How does a small helical protein grip a surface where greasy side chains alternate with charged ones, and helices give way to loops? That is the problem posed by this site on a putative transcriptional regulator from Yersiniaceae, whose sequence here may be just one domain.

Target sequence: MSDKQVRDYDKFMLRLPDGMRDSIADLAKKHGRSMNAQIVHILEEYITPPKVDDMPYLTDAELKSSDKVQEWMNVLSEKISIIEKVVKKNFPE

The binder is a 93-residue minibinder with three helices.

Starting sequence: DIAKQLKKFKKKGGKNSSDRKIFKEFLKTLDKISDILDRRYTVINNIYQDMLKNDGIPIGDFTLKKAKKYLKKLKKIKKRNEEFMEAFKIVLQ

All structures and binding outcomes here are computed, with variants judged by a predicted interface score, and nothing has been measured. Each variant adds one mutation to the parent sequence, the best design up to that point.

## D1Y at the N-terminus

What does D1Y do at the very start of the binder? The variant is inferior by the score. Neither aspartate nor tyrosine makes a lasting contact with the target, so the contacts leave the drop unexplained.

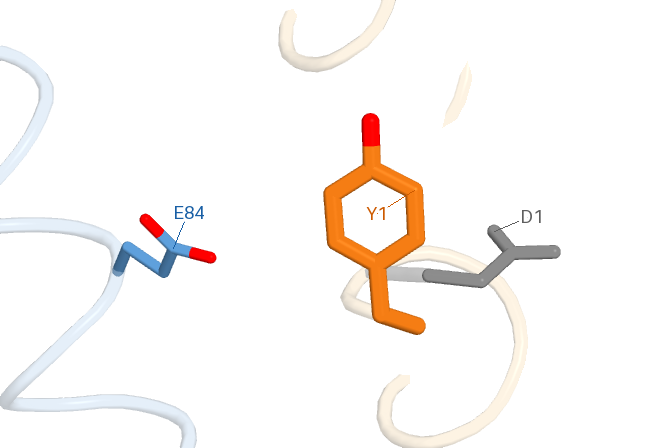
D1Y near target E84, with the old binder laid onto the new pose, the old side chain in gray, the new one in orange and target residues in blue. Only one of the repeated predictions is pictured each time, with dashes for its possible hydrogen bonds; the text goes by what most predictions agree on, which may be fewer bonds.

## I33F in helix 2

How does I33F, which puts a ring midway along helix 2, fare? By the score it is far inferior. The isoleucine nestles among target M55, L76 and I80, whereas the phenylalanine variant cannot be placed reliably on the target. The ring is probably too bulky for this hydrophobic space.

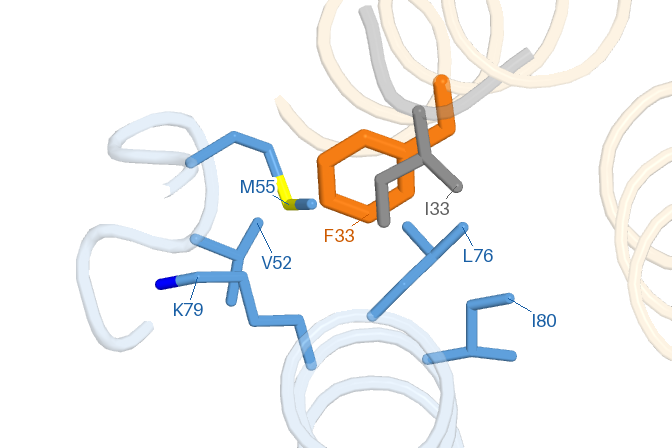
I33F with target V52, M55, L76, K79 and I80.

## I36L in helix 2

What comes of I36L, a swap between isomers? The score rates it inferior. Isoleucine reaches target M55 and W72, but leucine keeps only M55. Moving the branch point seems to cost the fit against the tryptophan.

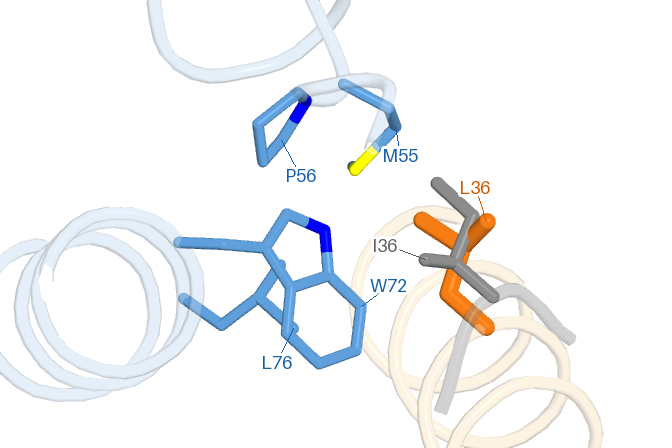
I36L with target M55, P56, W72 and L76.

## R40K in helix 2

Is one positive charge as good as another in R40K? Lysine is inferior by the score. Like arginine, it hydrogen-bonds to the backbone of target L58 and lies against L63 and W72, but the salt bridge to D60 is gone. That loss need not be the cause, since lysine also lacks arginine's flat end group, which may fit this spot better.

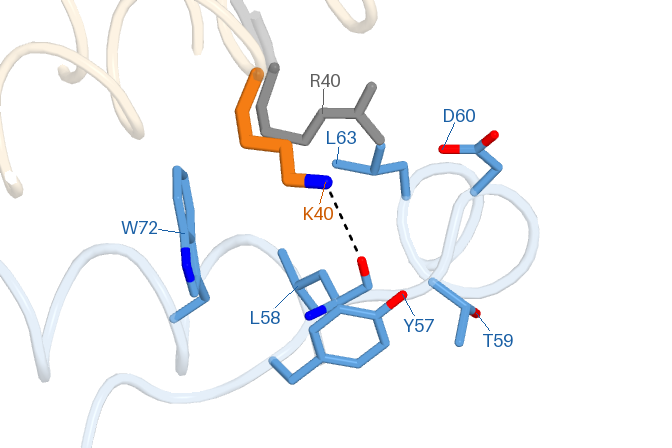
R40K with target Y57, L58, D60, L63 and W72.

## K8S in helix 1

What happens when K8S shortens a side chain in helix 1? The score is essentially unchanged, and the parent sequence stays. Lysine rests against target E93, while serine makes no regular contact, suggesting that this interaction contributes little.

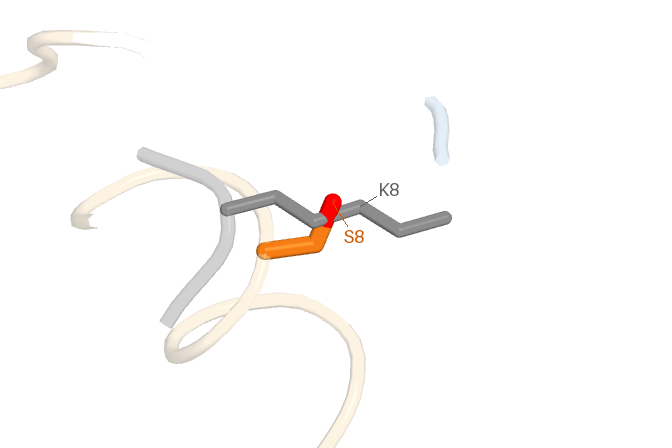
K8S, with the old binder laid onto the new pose and no target residue close enough to draw.

## E25Y in helix 2

How does E25Y, trading an acid for an aromatic ring, compare? It is superior by the score and becomes the parent sequence. Glutamate only leans on target P49. Tyrosine lies along V52 and D53, hydrogen-bonding to the backbone of both and to the D53 side chain, although binder T29 loses touch with target I83. A ring with a polar tip appears well matched to this loop's exposed backbone and acidic side chain.

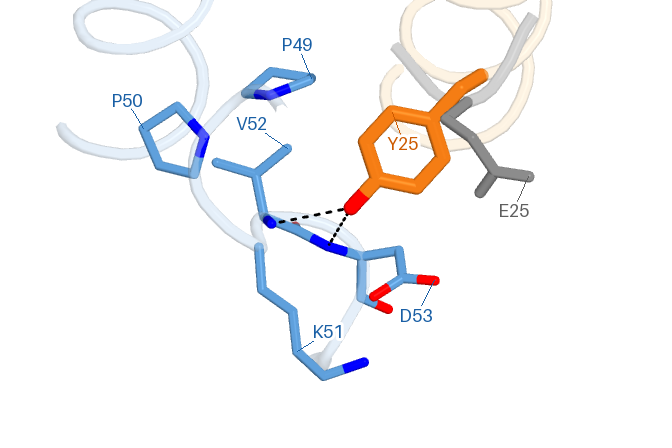
E25Y with target P49, P50, K51, V52 and D53.

## I59F in the loop

What does I59F bring to the loop between binder helices 2 and 3? The score is about level, so the mutation is not kept. Phenylalanine retains the contact with target K64 and adds L63, but binder R40 loses its own contact with L63. This and other small shifts may cancel out.

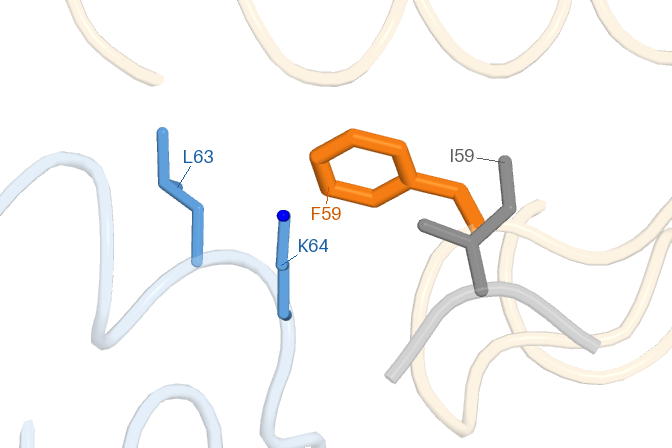
I59F with target L63 and K64.

## F26M in helix 2

Can a flexible chain stand in for a ring in F26M? The result is inferior by the score. Phenylalanine spans target P49 and V52 in the loop and I83 and V86 in the helix. Methionine holds only the helical pair, and binder Y25 loses its bond to the target D53 backbone. The ring likely helps hold both surfaces at once.

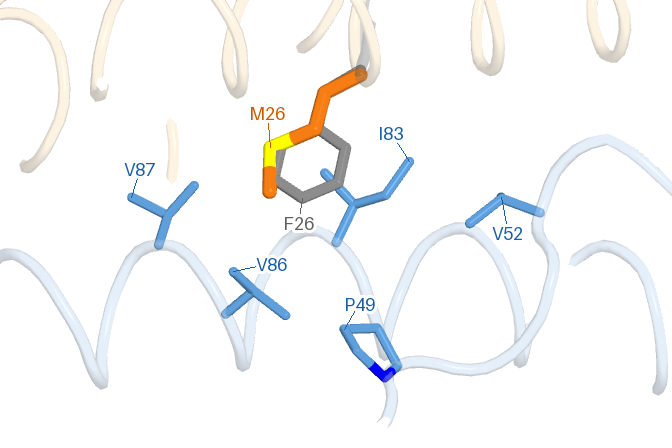
F26M with target P49, V52, I83, V86 and V87.

## F88V in helix 3

What is the effect of F88V, near the binder's C-terminus? The score marks it as far inferior. Phenylalanine covers target I83 and V87, and valine makes no steady contact at all. Other binder residues pick up those partners, but Y25 loses much of its hold on the target loop. The large ring may therefore help seat the whole binder.

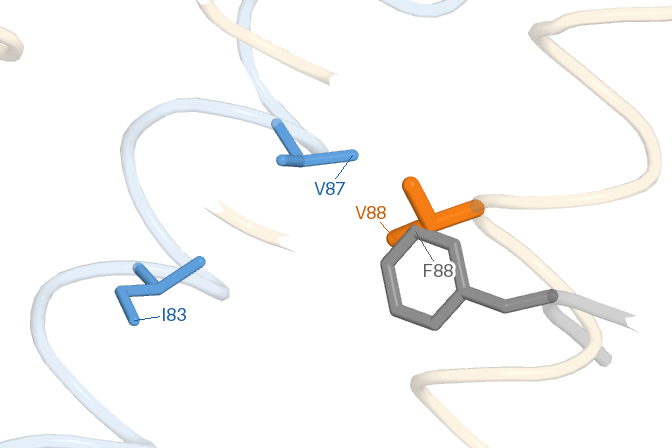
F88V with target I83 and V87.

## F62D in the loop

How does the binder's loop take a new charge in F62D? This variant is far inferior by the score. Phenylalanine sits against target K64, S66 and V69, while aspartate leaves the complex without a trustworthy predicted arrangement. Even with a lysine nearby, a small acid seems a poor substitute for a broad nonpolar face.

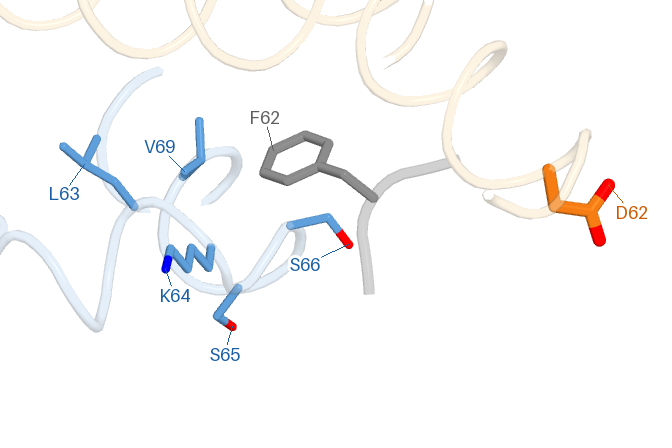
F62D with target L63, K64, S65, S66 and V69, the variant laid onto the earlier design's pose.

## N81V in helix 3

What follows when N81V makes a polar position hydrophobic? The variant comes out inferior by the score. Both side chains touch target I80, so valine finds no new partner, and neighboring binder R80 loses its hydrogen bond to target S81. Valine's low helix propensity might contribute, but the contacts give no firm answer.

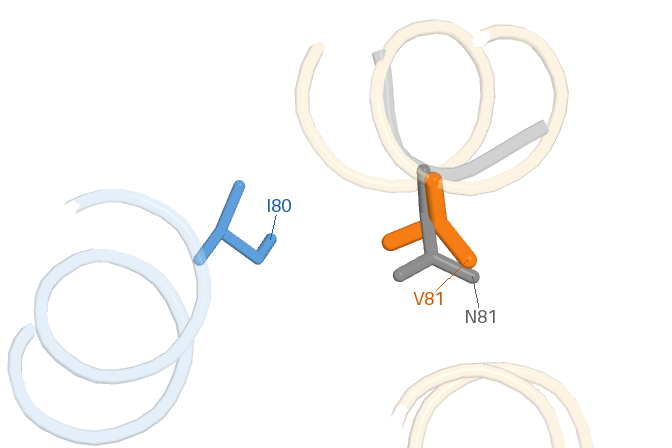
N81V with target I80, the old binder laid onto the new pose.

## K66I in helix 3

Does K66I, which removes a charge early in helix 3, make a difference? The score hardly moves, and the parent sequence is retained. Lysine hydrogen-bonds to target S66, which isoleucine merely grazes. That bond appears dispensable.

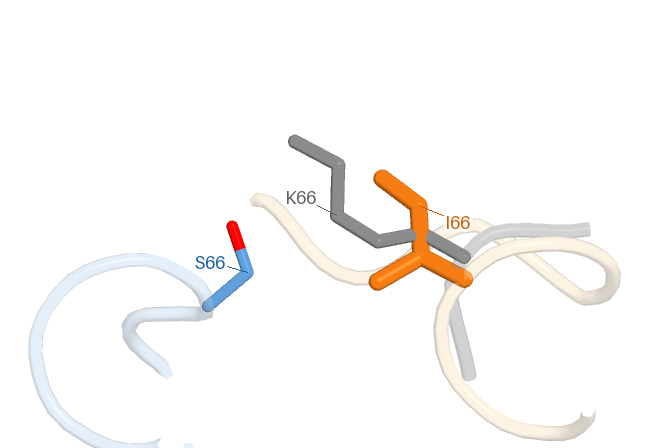
K66I with target S66.

## I33G in helix 2

What if I33G removes a side chain altogether? Glycine is inferior by the score. In the current parent sequence, isoleucine meets target M55, L76 and K79, while glycine only brushes M55. Binder K32, R40 and I59 also shed contacts. An unfilled space and a more flexible helix are both plausible costs.

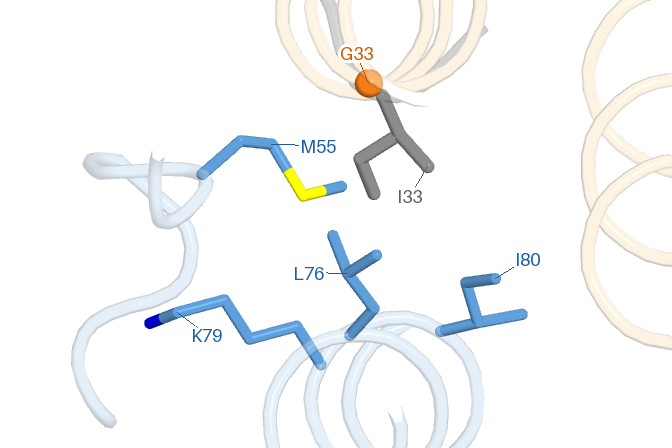
I33G with target M55, L76, K79 and I80.

## Y25F in helix 2

How much does the hydroxyl removed by Y25F matter? By the score, the variant is inferior. Phenylalanine still touches target V52, but it loses contact with D53 and all of tyrosine's hydrogen bonds to the loop. Because only the hydroxyl differs, the polar tip is likely part of tyrosine's advantage.

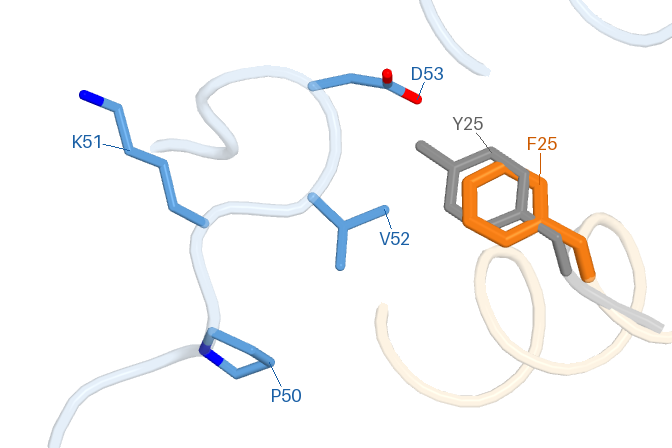
Y25F with target P50, K51, V52 and D53.

## I33V in helix 2

What does trimming one carbon with I33V do? The score finds valine inferior. It keeps target M55 and L76 but falls short of K79. Together with the phenylalanine and glycine results, this suggests a space closely fitted to isoleucine.

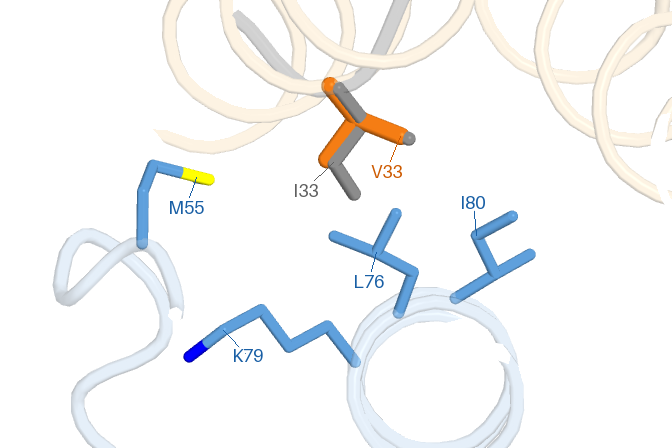
I33V with target M55, L76, K79 and I80.

## F26Q in helix 2

How does F26Q, with its polar amide, perform? It is inferior to the parent sequence by the score. Glutamine keeps target I83 but gives up P49, V52 and V86, and binder Y25 slips away from target V52. As with methionine, a slender chain apparently cannot cover what the ring does.

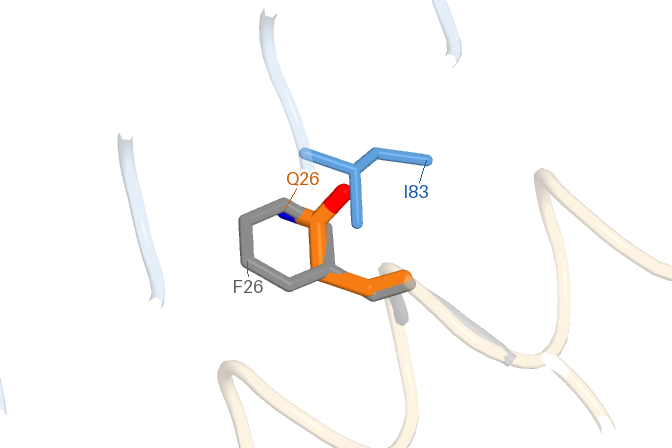
F26Q with target I83, the old binder laid onto the new pose.

## F62Q in the loop

What about F62Q, a polar but uncharged replacement? Its score is far inferior. Glutamine keeps target K64 and gains a hydrogen bond to the L63 backbone, but leaves S66 and V69. Binder D61 also loses a bond to target S66. Since aspartate and glutamine both fare badly, the missing ring is a likelier cause than charge.

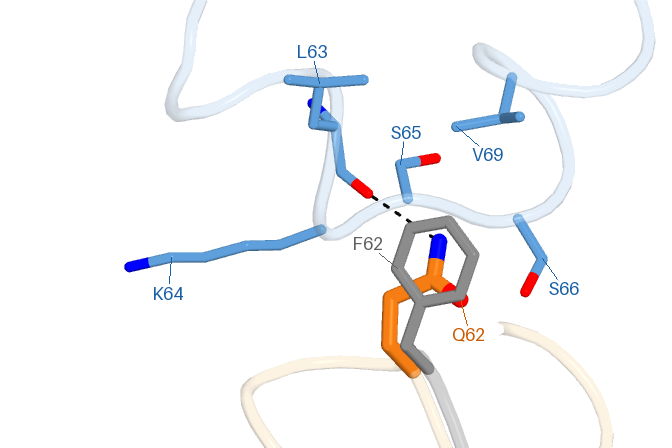
F62Q with target L63, K64, S65, S66 and V69, the old binder laid onto the new pose.

## R40H in helix 2

Where does R40H, exchanging a long cation for a compact ring, leave the design? It is superior by the score and is carried forward. In this parent sequence, arginine pairs with target D60 and touches L63 and W72. Histidine gives up the salt bridge, keeps L63 and W72, and both rests against L58 and hydrogen-bonds to its backbone.

Nearby, binder I36 trades target M55 for L76, binder L37 reaches target W72, and binder I44 reaches target V69. Lysine also lacks the salt bridge yet is inferior, so a snugger fit around the ring is the more plausible explanation.

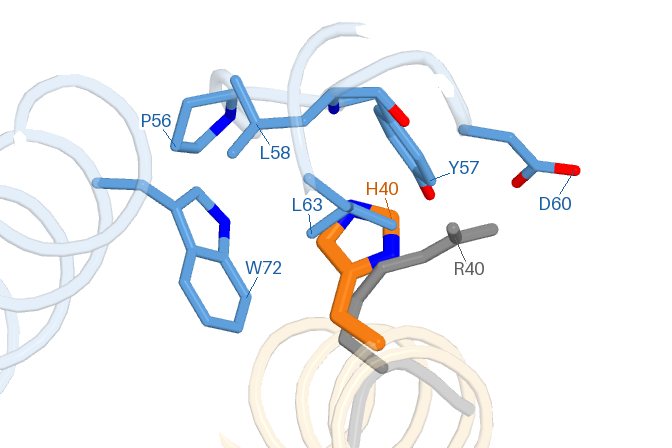
R40H with target Y57, L58, D60, L63 and W72.

## What this target wants

The best design carries E25Y and R40H. It is far superior to the starting sequence by the score, and its interface is predicted with confidence.

Final sequence: DIAKQLKKFKKKGGKNSSDRKIFKYFLKTLDKISDILDRHYTVINNIYQDMLKNDGIPIGDFTLKKAKKYLKKLKKIKKRNEEFMEAFKIVLQ

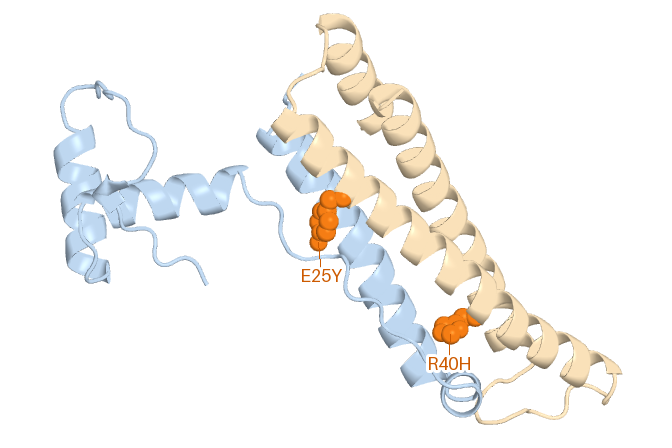
The whole final complex, with the target in pale blue, the binder in pale orange and side chains that differ from the start as orange spheres.

The predictions favor a closely fitted hydrophobic interface. Binder F26 and F88 cover the target helix around I83, V86 and V87, and binder F62 covers target K64, S66 and V69. Phenylalanine is preferred over every replacement tried at these positions, most sharply at 62 and 88. Between these patches, isoleucine is favored at binder positions 33 and 36, facing the target's M55, W72 and L76 region.

Along the target's loop, the predictions favor rings that can also hydrogen-bond to backbone: tyrosine at binder position 25 for target V52 and D53, and histidine at binder position 40 for target L58. Binder positions 8, 59 and 66 tolerate the substitutions tried, without gain.

For predicted binding, the things to avoid are smaller or polar replacements for those phenylalanines, a change of size at position 33, and loss of the hydroxyl at 25. Leucine at 36, lysine at 40, valine at 81 and tyrosine at 1 are also disfavored.